# Variants of a minibinder against an alphaproteobacterial peroxiredoxin

The target was a thioredoxin-dependent peroxiredoxin from Alphaproteobacteria.

Target sequence: MLKEGQKLPSFKLNNQKGDAVKLPAKDMTIIYFYPKADTPGCTKESCEFQSNLKKFNKFETTVFGISKDSVQRQSKFAEKYKLKFNLLSDESEKICEKFGVWVNKSMYGRTYKGIERSTFLVGKNGKILKIWRKVKVNNHVEEVLDTIKEFSK

Starting binder: MKELDRKELKKAVIEFLKIYAPELTDEEIERKAEEFVEKVERGEITSEKDVFQELLKIMGSPGDPDEKEEIDELKKINAAFIKAQNNQ

The two are predicted to dock like this:
Amino acid sequence: MLKEGQKLPSFKLNNQKGDAVKLPAKDMTIIYFYPKADTPGCTKESCEFQSNLKKFNKFETTVFGISKDSVQRQSKFAEKYKLKFNLLSDESEKICEKFGVWVNKSMYGRTYKGIERSTFLVGKNGKILKIWRKVKVNNHVEEVLDTIKEFSK
Amino acid sequence: MKELDRKELKKAVIEFLKIYAPELTDEEIERKAEEFVEKVERGEITSEKDVFQELLKIMGSPGDPDEKEEIDELKKINAAFIKAQNNQ
């Protein structure tokens, strides 16, 4: 399981335009994991990241969203809500597993695998600065922004 | 199953799949919804647990069960299902 202070493993995923994106980036990086594009909670969270994007960019911080959605579904999601940051497709769940966010969930007495809503803040040196697990959408993006202000020079 | 209950259940499944399986075409969603209703008629789906299990096969994973609107959509199917089961 990834821990704060640990160096983030390098990986590549395709974004909503079909372009390969390598992480970690040079900038301070937000990586947030969401269960399924264009569902209510994921839309609220992604739109809040978008509405604060200029503030993140002021602190040299780049936002990346990751889910199991296809490139095509990520593309439609980004177009619908005018999201201007990268949405990455982890259809095989391999990256979700590496981050420890592909977990057992339960509903109606049925256990299934799903993405646990989570956010990782990664420093310019590639080290994990902060991990939020089991995220509730309300007030989360504001908390991430406040945390970045604390870690910025 | 009474025809009205069948129609209501099928409509609820179609509406759900448009949200949670949007990669499917309208024709595929119609076919999957019909298959679902047929399984209910054959007694292969007999509980809310079975309903959720069958929907998972189609959508792969639900959205976030902690978000109220995702629970509300599933409740609509369960309500139609329970009504259909009670009206034989």

Every structure and every effect on binding described here was computed, not measured.

## E23W + D64Y + K75M

The binder's loop residues E23 and D64 formed salt bridges with target R73 and R117, respectively, while K75 in helix 4 grazed target Y108. Making all three hydrophobic was predicted to diminish binding sharply, so the starting design remained the current lead. The variant could not be placed reliably on the target. Losing the charge pairs was a plausible cause, but no single mutation could be blamed.

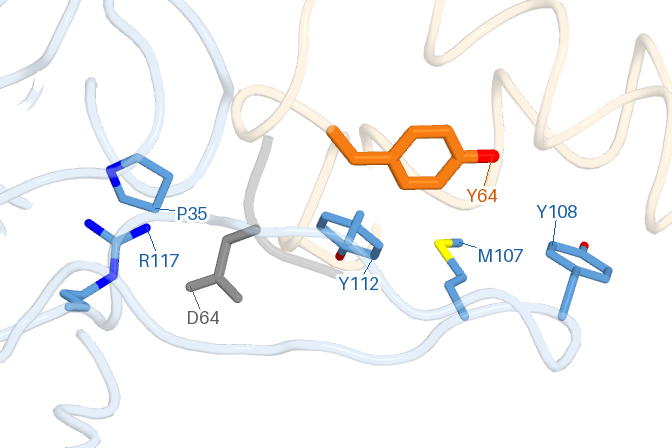
D64Y overlaid on the earlier pose near target P35, M107, Y112 and R117, with the old side chain gray, the new one orange and target residues blue. Here and below, any dashes link polar atoms that lie close in one sampled model; the text follows the consensus of the predictions, so the two can differ.

## E67W + E70G + K75W

Binder loop residue E67 rested on target V137. In helix 4, E70 hydrogen-bonded to target T39 and touched P40, while K75 lay at the margin. Predicted binding was essentially unchanged, and the mutations were dropped. None of the new residues held a stable contact, but the binder shifted, bringing its I19 and Y20 against target P40, which may have compensated.

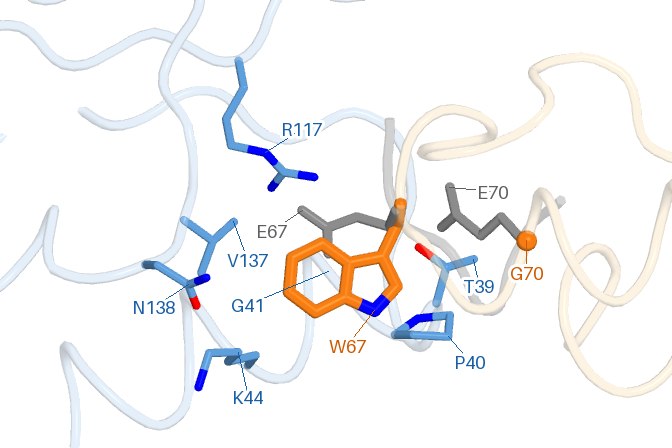
E67W and E70G near target T39, P40, G41 and V137.

## Y20F + E70D

Y20, in binder helix 1, lay against target T39 and made a backbone hydrogen bond with K36, while binder E70 engaged target T39 and P40. This variant was a better predicted binder and became the current lead. F20 kept the tyrosine's contacts and added target P40. D70 stayed on P40 and traded the T39 hydrogen bond for one to the backbone of target G41. A phenyl ring suits proline's nonpolar surface, and a carboxylate suits a backbone amide, so either mutation could have helped.

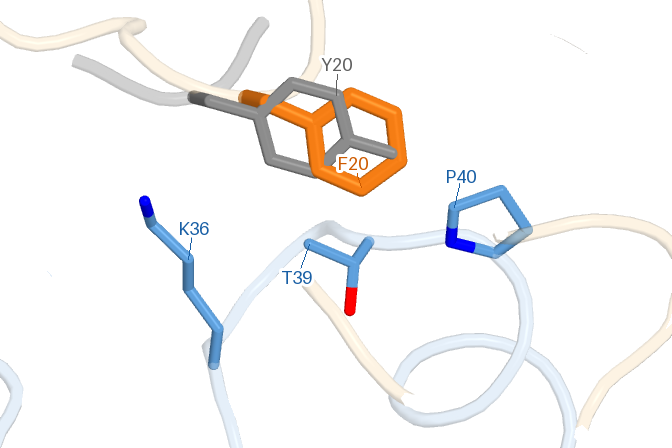
Y20F beside target K36, T39 and P40.

## S61E + D66W

In the binder loop before helix 4, S61 made a backbone hydrogen bond with target K36, and D66 only brushed target K136. The pair was predicted to destabilize the complex severely. E61 lost the hydrogen bond, W66 settled on target M107, and binder D64 no longer packed against target R117. The larger side chains probably disturbed the seating of this loop.

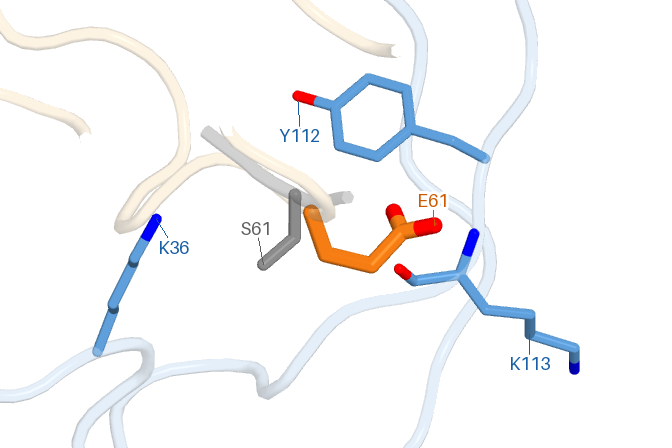
S61E near target K36, Y112 and K113.

## F20V

The binder's F20 ring covered target T39 and P40. Replacing it with valine was expected to reduce affinity. The backbone hydrogen bond with target K36 survived, but both packing contacts disappeared. Hydrophobicity alone was apparently insufficient here without the reach of a ring.

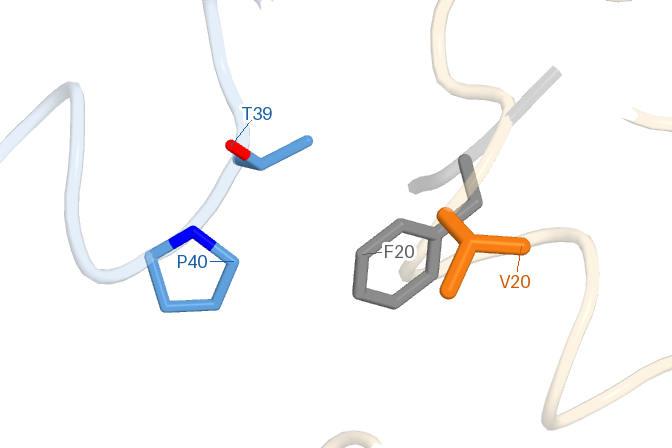
F20V beside target T39 and P40.

## I19R + F20H + F52Y

In binder helix 1, I19 skirted target D38 through P40, next to F20 on T39 and P40. F52, in helix 3, lay among target M107, Y108, R110 and Y112. Predicted binding was reduced. R19 gained a salt bridge with target D38 but approached the like charge of K80. H20 added hydrogen bonds yet lost target P40, and Y52 kept only M107 and Y108. The new polar contacts seemingly did not repay the lost packing.

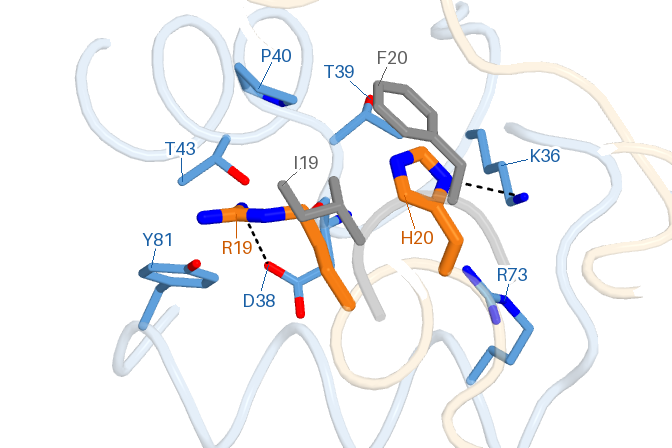
I19R and F20H among target K36, D38, T39, P40 and R73.

## K49E

K49, in binder helix 3, made only glancing contact with target Y108 and R110. Reversing its charge gave a poorer predicted binder. E49 remained just as peripheral, so direct contacts explained little. Having a target arginine nearby was not enough to make an acid useful.

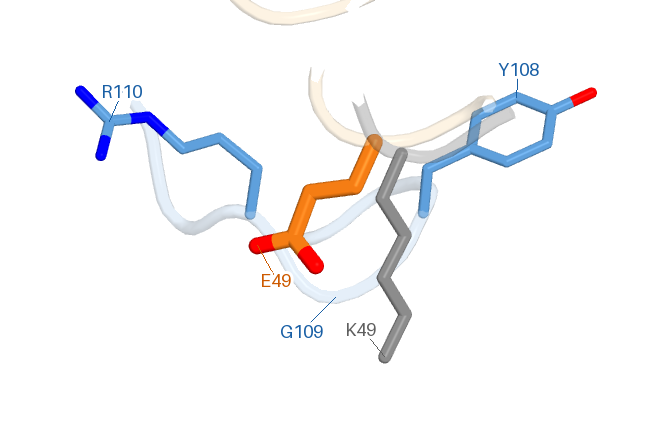
K49E near target Y108, G109 and R110.

## Q53M + E67D + E69K

Binder Q53, in helix 3, scarcely reached target R110. E67 now lay against target G41 and V137, hydrogen-bonding to the latter's backbone, and E69 in helix 4 touched target P40. Together the mutations were expected to reduce affinity greatly. M53 did pack against R110, but the shorter D67 lost the hydrogen bond, and K69 brought a positive charge close to target K44. Binder F52 also lost R110, and D70 slipped off P40. Repulsion and lost reach may both have contributed.

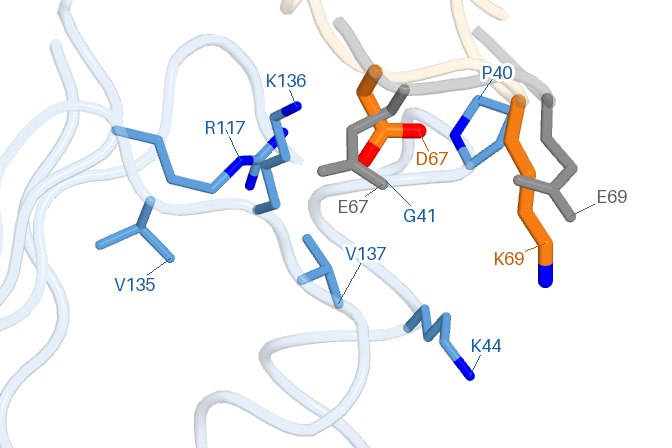
E67D and E69K near target P40, G41, K44 and V137.

## E67R + E69R

The same two binder glutamates, E67 on target G41 and V137 and E69 on target P40, both became arginine. This was predicted to diminish binding. Neither arginine found a lasting partner, and binder F20 came away from target T39. Added positive charge may have been ill suited to a surface bearing K44, R117 and K136.

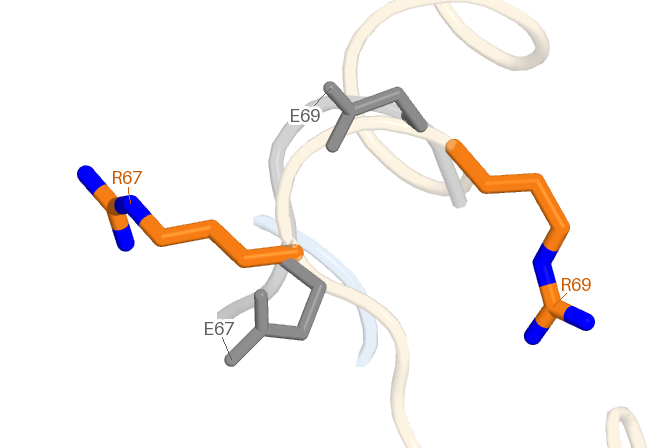
E67R and E69R, with the old binder overlaid on the new pose and no target residue close enough to draw.

## D70N

Binder D70 touched target P40 and hydrogen-bonded to the G41 backbone. Its replacement by the corresponding amide was predicted to destabilize the complex. N70 held neither contact, and binder F20 again lost target T39. Because the two side chains are so similar in size, the likely difference was that a carboxylate accepts a hydrogen bond more strongly.

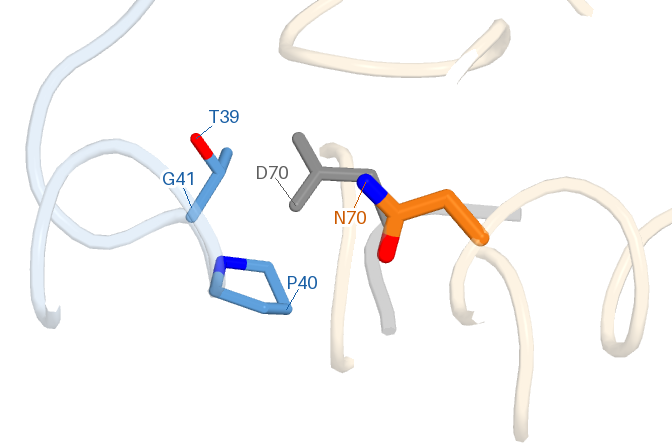
D70N beside target T39, P40 and G41.

## E67R + D70S

Binder E67 and D70 hydrogen-bonded to the target backbone at V137 and G41, respectively. With both replaced, predicted binding was about the same, and the current lead was retained. R67 touched G41, S70 had no persistent contact, and binder K49 gained a backbone hydrogen bond with target R110. That bond may have offset the losses, though the contacts did not clearly explain why this variant fared better than D70N. The aspartate was evidently dispensable in some settings.

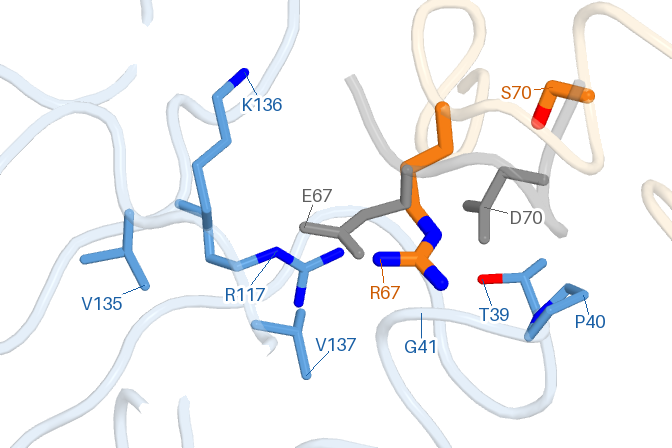
E67R and D70S near target P40, G41, R117 and V137.

## I71S

I71, in binder helix 4, leaned against target M107. Serine here made a far poorer predicted binder. S71 did not engage the target, and binder E67 lost its packing against target G41. A small polar residue offers little to a methionine, and the isoleucine may also have helped hold its helix in position.

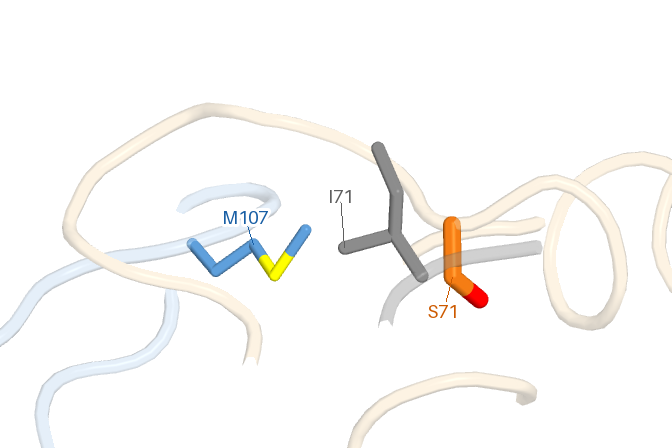
I71S beside target M107.

## Q53G

Binder Q53 sat in helix 3, just within reach of target R110. Removing its side chain was predicted to boost binding, and this variant became the current lead. G53 itself added no contact, but binder K49 gained a backbone hydrogen bond with R110, while binder L74 lost target M107. Glycine usually costs helix stability, but here it may have given R110 room to settle against the helix.

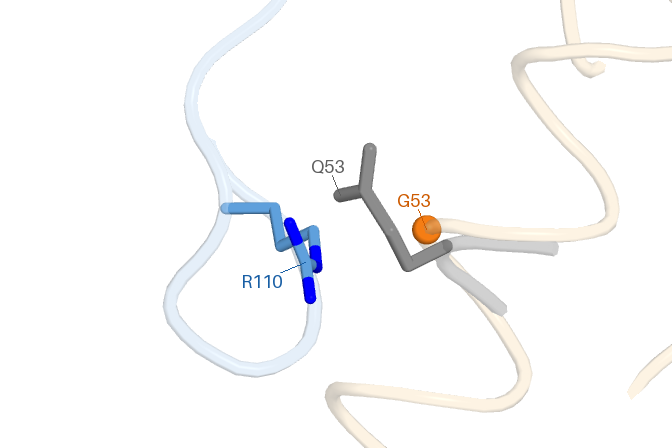
Q53G beside target R110.

## I19L + E48Y + L74F

In the current lead, I19 of helix 1 touched target P40, while E48 of helix 3 and L74 of helix 4 both contacted target Y108. The combination was expected to enhance affinity and was carried forward. Y48 stayed on Y108, F74 covered both M107 and Y108, and L19 drew back from P40. The binder gave up a salt bridge from D50 to target R110 and the contact of I71 with M107. Aromatic packing around M107 and Y108 was a plausible source of the gain, although no mutation was tested alone.

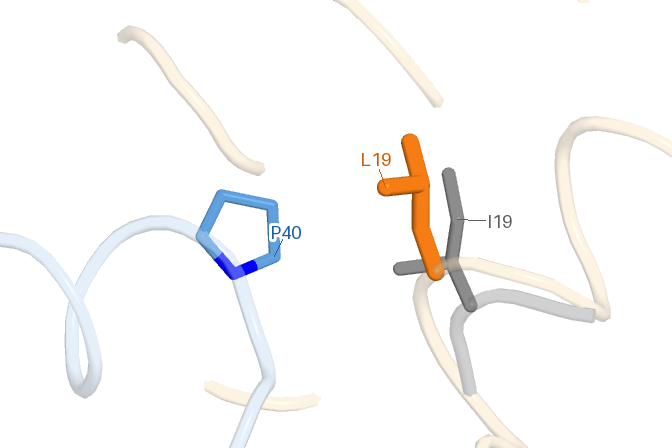
I19L beside target P40.

## L19F + D66G

Binder L19 lightly skimmed target D38, T39 and P40, and loop residue D66 was similarly loose against target K136. Predicted binding was greatly reduced. F19 reached P40, but its neighbor F20 lost that contact, and binder E23 switched its salt bridge from target K36 to R73. The two rings may have competed for one proline, or glycine may have slackened the loop.

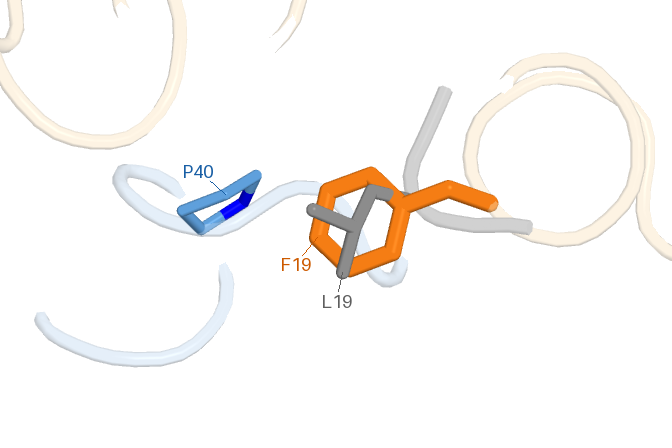
L19F beside target P40.

## The final design and what the target wants

The best design carried I19L + Y20F + E48Y + Q53G + E70D + L74F. It was a far better predicted binder than the start, with a confidently modelled interface.

Final binder: MKELDRKELKKAVIEFLKLFAPELTDEEIERKAEEFVEKVERGEITSYKDVFGELLKIMGSPGDPDEKEDIDEFKKINAAFIKAQNNQ

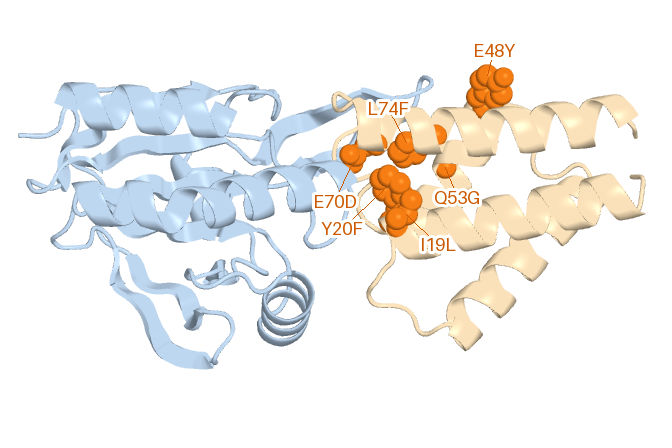
The final complex, with the target pale blue, the binder pale orange and side chains that differ from the start as orange spheres.

The predictions favored nonpolar and aromatic cover on two target patches. Target T39 and P40 were best served by phenylalanine at binder position 20. The patch of target M107, Y108, R110 and Y112 took the binder's aromatic Y48, F52 and F74, supported by L56, P62 and P65. Nearby on the binder, isoleucine was preferred to serine at 71, glycine to glutamine at 53, and lysine to glutamate at 49.

Around these patches, the predictions favored acidic binder residues. E23, D64 and E69 paired with target K36, R117 and K44, respectively. E67 and D70 hydrogen-bonded to the target backbone, although some combinations replaced both without a predicted penalty.

The clearest changes to avoid were valine at binder position 20, glutamate at 49, asparagine at 70 and especially serine at 71. With less certainty, because the mutations came in groups, the predictions also disfavored positive charge at 69, aromatics in place of E23 and D64, arginine or phenylalanine at 19, and remodelling the loop at 61 and 66.